User: The target is an integron gene cassette protein from Rhodococcus: MSTTATEIATWMTDIITTEHKVTQTDMVDAIEAKFGPEWTYVNDNDHVSIDRAVLREFRKAHRGGVKWDREDRAWYVDDTAAAEGTDSETTGN

The starting binder is a nanobody, numbered sequentially along its chain: EVQLVESGGGVVQPGGSLRLSCAASGFTFDDYYMSWVRQAPGKGPEWVSSISRKGLIILYADSVKGRFTISRDNSKNTLYLQMNSLRPEDTALYYCARDDGGRGISSRGLGNYHSSQGTLVTVSS

Predicted complex (target, then binder):
Amino acid sequence: MSTTATEIATWMTDIITTEHKVTQTDMVDAIEAKFGPEWTYVNDNDHVSIDRAVLREFRKAHRGGVKWDREDRAWYVDDTAAAEGTDSETTGN
Amino acid sequence: EVQLVESGGGVVQPGGSLRLSCAASGFTFDDYYMSWVRQAPGKGPEWVSSISRKGLIILYADSVKGRFTISRDNSKNTLYLQMNSLRPEDTALYYCARDDGGRGISSRGLGNYHSSQGTLVTVSS
Repeated sequence: MSTTATEIATWMTDIITTEHKVTQTDMVDAIEAKFGPEWTYVNDNDHVSIDRAVLREFRKAHRGGVKWDREDRAWYVDDTAAAEGTDSETTGN
Repeated sequence: EVQLVESGGGVVQPGGSLRLSCAASGFTFDDYYMSWVRQAPGKGPEWVSSISRKGLIILYADSVKGRFTISRDNSKNTLYLQMNSLRPEDTALYYCARDDGGRGISSRGLGNYHSSQGTLVTVSS
């Protein structure tokens, strides 16, 4: 297996920019299905989360182009010209 | 008006295959996640599978994983479910559902809209 955290992070960015919005839960499931469960872990709240090295590389890869929706717990990209230029939050949960 | 029309159901023997279709109209199909849901006689609805707007994220219920394949053709506004290795417990009314995507694919409820008809699949010897 030659999969790296950078490869997964790039794939995450491509998925989110193509789909426009993806919940953290859906992304976890997709990563497990494509790359295996070694890239996810059970956090302190007993929920499955994405490997921390992957999230670190993901934040570098999108450089603020991917935003976080706290209410839906989802990453998204703006698909209209009405987007605010200050929505650059990303959570690693 | 939003419409979802399922087809492709029928009677098959165990081990058989069927392909279901869901024709969508009245909305921008590729803006929505789509799901297949089934309801066996006397049971509540059971989520079967979901597919994201562009088809890059796909999920299956454990009971069908490896046997069923969900797909969509956004140019034809059509959702599909290829069902292989069918078992008697797959007998149910199958319907497609539109999901707004804001809460993820895992909605059991199941989506914001589905037709009242569905397509019946019966697996019996």

All structures and binding effects here are a model's predictions, plausible guesses rather than measurements.

Which direction does binding move with S52H/K54Y, in the binder's CDR2?

Model: Sharply downward, in the prediction. In the starting design, our reference, binder S52 hydrogen-bonds to target E19, while binder K54 lies against the target's helical T18 and E19 and bonds to E19 through its backbone. The mutant cannot be placed reliably, and neither mutation can be blamed individually.

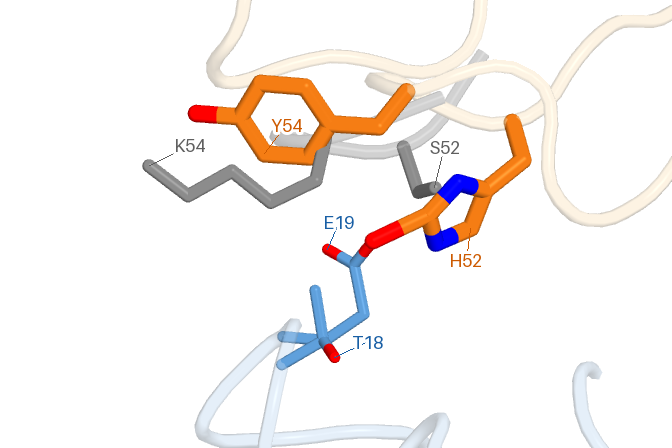
S52H/K54Y beside target T18 and E19, with old side chains gray, new ones orange and target residues blue. The close-ups each come from a single predicted structure, whose polar contacts are dashed; the text counts only contacts that most of the models share.

User: Is binding lost with I57Y, also in CDR2?

Model: Yes, predicted binding declines steeply. Binder I57 rests on the target's hydrophobic I15 and V22. With tyrosine, no dependable binding mode emerges, perhaps because this patch suits a compact aliphatic side chain better than a long aromatic one.

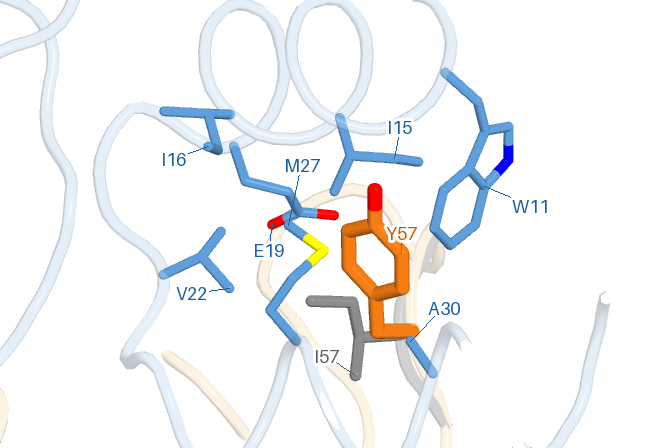
I57Y overlaid on the reference pose, among target residues including I15 and V22.

User: Which direction does affinity for the target move with S52R/L56M?

Model: Far downward, as modelled. The mutant replaces both the serine that bonds to target E19 and the CDR2 leucine that covers target I15, T18 and E19. Its position on the target is uncertain, so contacts cannot tell us which change matters.

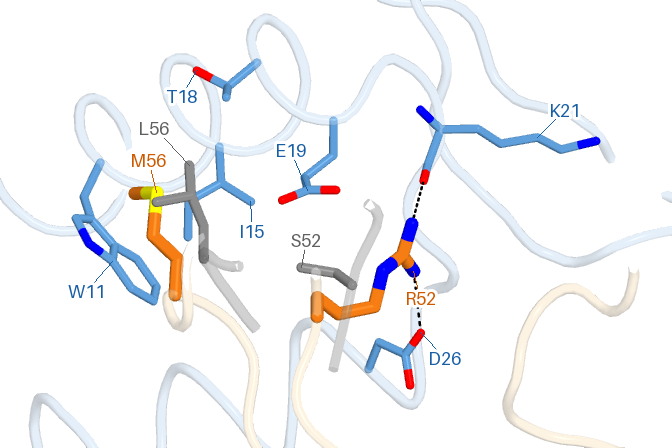
S52R/L56M near target I15, T18, E19 and D26.

User: Suppose R53P were introduced into CDR2. What would happen to binding?

Model: It would likely improve, and this mutant becomes the reference. Binder R53 hydrogen-bonds with target E19, whereas proline only grazes it, and binder L59 also loses its contact with target D29. These losses do not explain the gain. Proline restricts the backbone, so it may steady the loop in a useful shape.

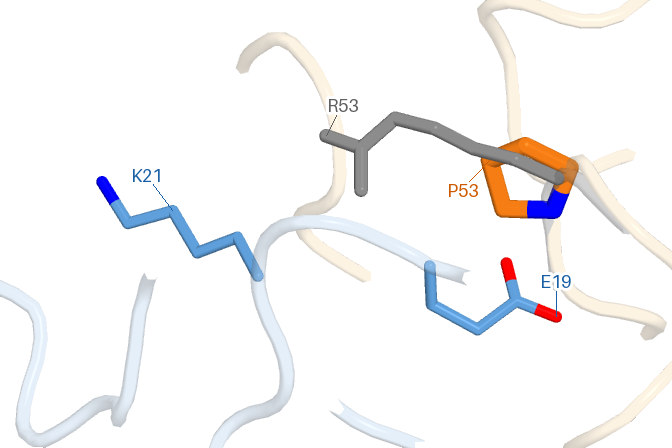
R53P beside target E19 and K21.

User: Which way does binding move with K54T?

Model: Steeply downward, the model predicts. Binder K54 leans on target T18 and E19, and the threonine mutant has no reliable placement. A short, branched side chain may be unable to reproduce the packing of lysine's long stem, or may strain the loop.

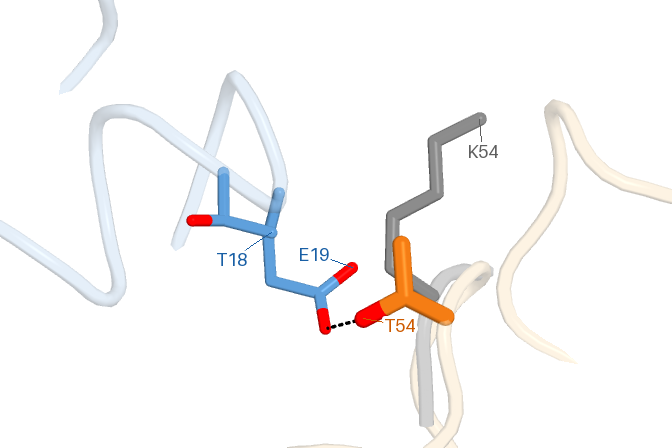
K54T beside target T18 and E19.

User: Is binding lost with S52R/I57F?

Model: Yes, it is predicted to fall a long way. In the reference, binder S52 touches and bonds to target E19, and binder I57 meets target I15 and V22. The mutant's pose is unresolved. The result echoes the earlier arginine at 52 and aromatic ring at 57, without separating their effects.

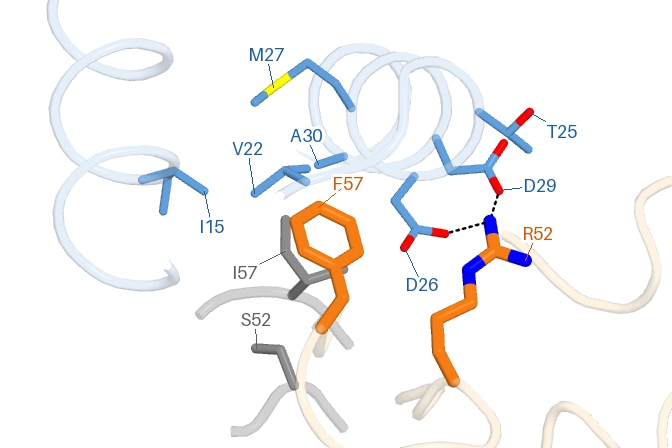
S52R/I57F among target residues including I15, V22 and D26.

User: Which direction does affinity move with S52H alone?

Model: Strongly downward, by prediction. Once histidine replaces the serine that bonds to target E19, no convincing complex forms. This mutation is therefore damaging without K54Y, possibly because histidine's ring cannot bring its polar atoms to a suitable partner.

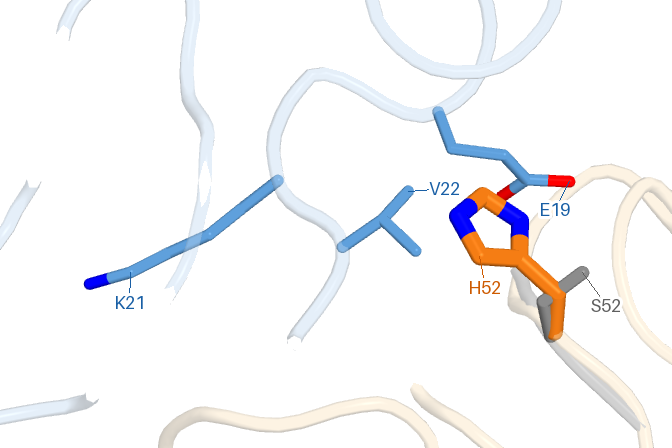
S52H overlaid on the reference pose, with target E19, K21 and V22.

User: Suppose the binder carried K54R. What would happen?

Model: Predicted binding would weaken. Arginine keeps the backbone bond and packing with target E19 but loses target T18. The pose shifts, with binder L59 regaining target D29 and binder I105 leaving target K21. Since the charge is unchanged, lysine's particular fit seems to matter.

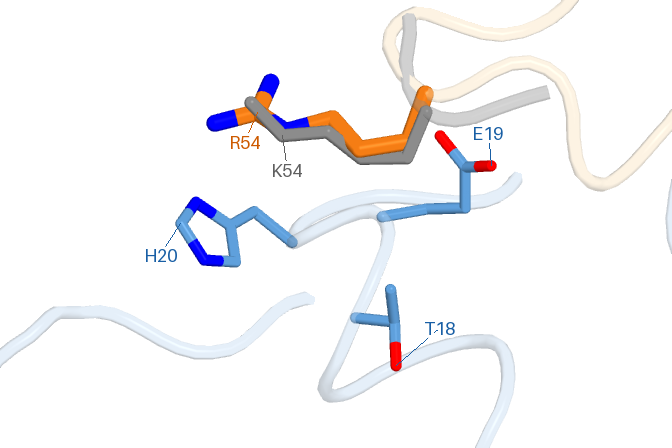
K54R beside target T18, E19 and H20.

User: Which direction does binding move with S52Y?

Model: Upward, in the prediction, so S52Y joins R53P in the reference. Tyrosine gives up serine's hydrogen bond to target E19, but lies across E19, V22 and D26 and bonds to D26. Binder Y33 and R103 also gain hydrogen bonds to target K21, and R103 forms a salt bridge with target D69. Bulk alone therefore seems not to explain histidine and arginine here. Tyrosine probably combines a packing surface with a well-placed hydroxyl.

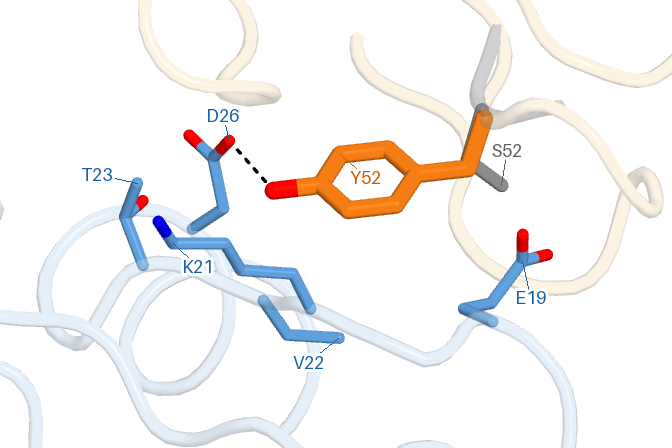
S52Y with target E19, K21, V22, T23 and D26.

User: Is binding lost with S106R, in CDR3?

Model: No, it is predicted to hold about level, and the reference stays. Binder S106 only brushes target D26, while arginine forms salt bridges with D26 and D29. However, binder R103 loses its bridges to target D69 and E71, so the gains and losses may cancel.

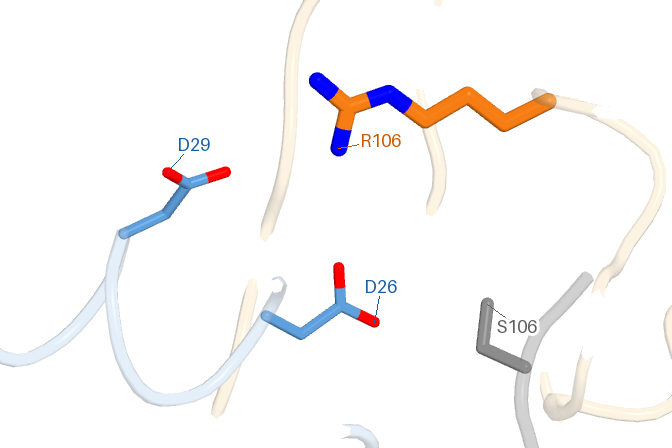
S106R near target D26 and D29, with the reference overlaid on the new pose.

User: Where does affinity go with G55N/R103Q, spanning CDR2 and CDR3?

Model: Far downward, as computed. Binder N55 retains glycine's backbone bond to target E19. Glutamine at 103 loses arginine's bond to target K21 and its salt bridges with D69, E71 and D72, while binder I105 comes away from target K21, T23 and D72. Either the lost charge or the lost glycine could be responsible.

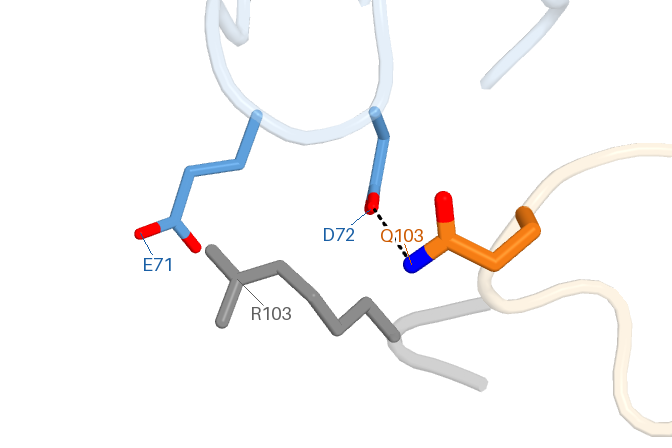
R103Q near target E71 and D72, with the reference overlaid on the new pose.

User: Suppose I58T/R103G were introduced. What would happen to binding?

Model: Little change is expected, and neither mutation is kept. Binder position 58, in CDR2, has no lasting target contact with either residue. Glycine at 103 gives up all of arginine's steady contacts, which suggests that those salt bridges are dispensable and casts suspicion on G55N in the previous mutant.

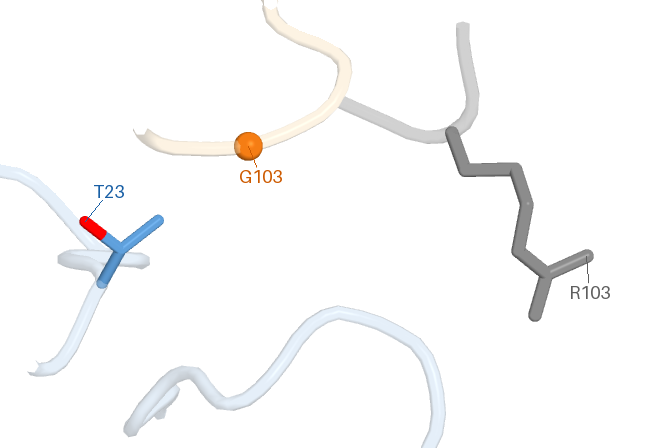
R103G near target T23, with the reference overlaid on the new pose.

User: Which direction does binding move with L56A?

Model: Nowhere; the prediction stays roughly flat, and the reference keeps leucine. Alanine loses target T18 but still touches I15 and E19 and retains the backbone bond to E19. Binder I105 and S106 gain backbone bonds to target D26, while binder Y33 and R103 lose their bonds to target K21. A large side chain appears optional at 56.

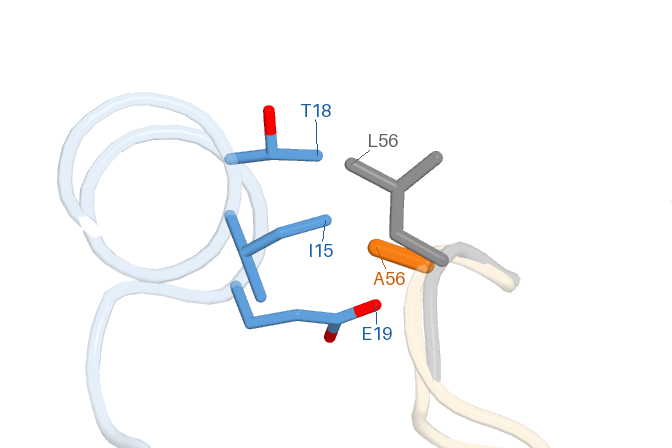
L56A beside target I15, T18 and E19.

User: Is binding lost with I57Y now that the reference carries S52Y/R53P?

Model: Yes, modelled binding again drops heavily. Tyrosine leaves isoleucine's partners, target I15 and V22, for D26 and A30. The pose shifts, so binder I105 and S106 bond to target D26 as binder Y33 and R103 release target K21. The new bonds apparently cannot replace the fit on the hydrophobic patch.

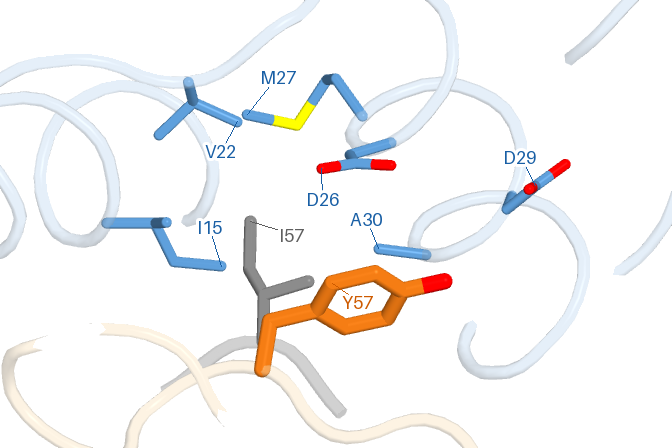
I57Y among target residues including I15, V22, D26 and A30.

User: Which direction does affinity move with G102P/G104R, in CDR3?

Model: Upward, the model predicts, and both mutations enter the reference. Binder G102 has no steady contact, whereas proline settles against target K21 and D72. Position 104 goes from skimming target K21 to having no consistent partner, and binder R103 loses contacts with target K21, D69 and E71. Proline's packing or a stiffer loop could explain the gain, but neither mutation is tested alone.

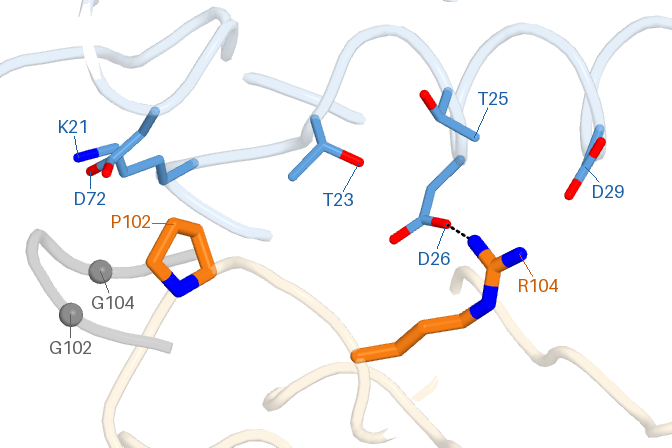
G102P/G104R near target K21, T23, D26 and D72, with the previous reference overlaid on the new pose.

User: Suppose G55S/S106R were added. What would happen to binding?

Model: It would be expected to weaken. Binder S55 preserves the backbone bond to target E19. Position 106, previously without steady contact, now only grazes target D26, without arginine's earlier salt bridges. Binder L59 also slips off target D29. These small changes do not single out either mutation.

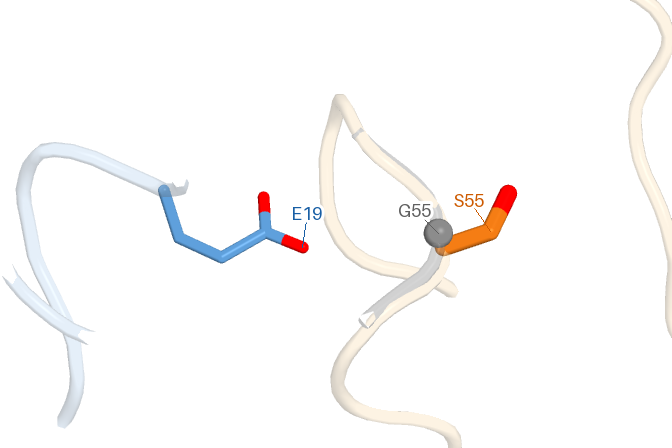
G55S beside target E19.

User: Which way does binding move with K54D/R104K?

Model: Sharply downward in the prediction, with no trustworthy pose. Binder K54 contacts target T18 and E19, whereas binder R104 has no stable partner. Aspartate is the likelier culprit, since it shortens the side chain and puts negative charge near target E19, though the pairing leaves that unproven.

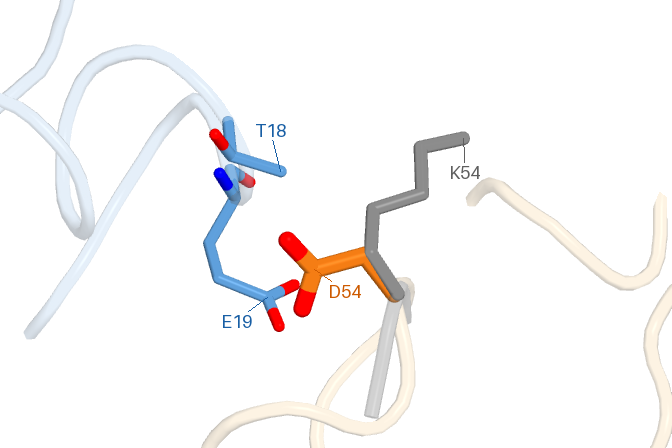
K54D overlaid on the reference pose, with target T18 and E19.

User: Is binding lost with G55S alone?

Model: Yes, predicted binding declines greatly, more than when S106R accompanies it. The backbone bond to target E19 survives, but binder Y33 loses its bond to target K21, and binder P102 leaves target K21 and D72. New contacts from binder R104 and R108 to target T23 and T25, respectively, do not compensate. Glycine may permit a CDR2 turn that serine or asparagine would strain.

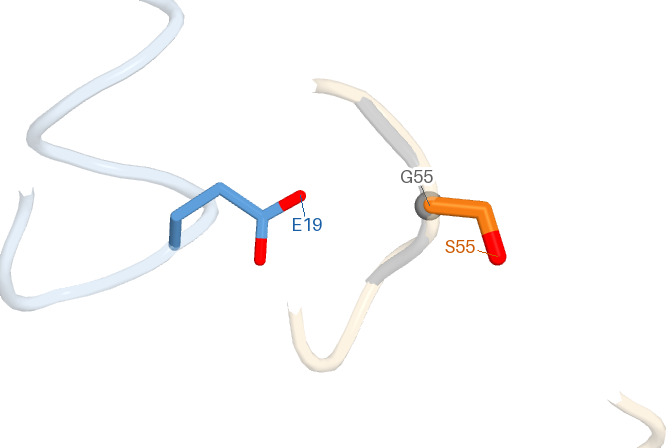
G55S next to target E19.

User: Which design is best overall?

Model: The one carrying S52Y/R53P/G102P/G104R, which has a confidently modelled interface and is predicted to bind far better than the start. Its sequence is: EVQLVESGGGVVQPGGSLRLSCAASGFTFDDYYMSWVRQAPGKGPEWVSSIYPKGLIILYADSVKGRFTISRDNSKNTLYLQMNSLRPEDTALYYCARDDGPRRISSRGLGNYHSSQGTLVTVSS

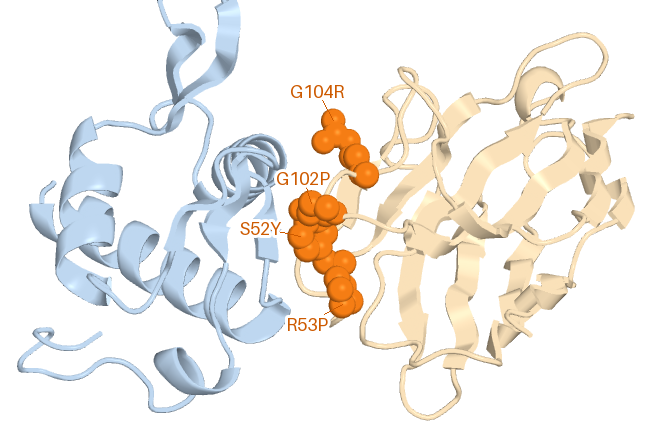
The whole final complex, with the target pale blue, the binder pale orange and side chains that differ from the start as orange spheres.

User: What does this target want from a binder?

Model: The predictions favor a CDR2 fitted closely around target E19, which hydrogen-bonds to the backbone of binder K54, G55 and L56. They prefer lysine at 54, lying along target T18 and E19, glycine at 55, and proline over arginine at 53. Position 56 accepts leucine or alanine. Binder 52 does best as tyrosine, which in the final design covers target V22 and bonds to D26 and the backbone of T23. Binder 57 suits an aliphatic isoleucine against target I15 and V22.

Around this core, binder Y33 in CDR1 bonds to the backbone of target K21, and binder L59 rests on target D26 and D29. In CDR3, P102 and R104 are favored as a pair, with the proline against target K21 and D72.

The predictions argue against replacing binder K54 or G55, against histidine at 52 and against tyrosine at 57. Arginine at 52 and phenylalanine at 57 are also suspect, though seen only in double mutants. Mutants that add or remove CDR3 salt bridges can come out level, so loop shape and close packing look like better priorities than extra charge pairs.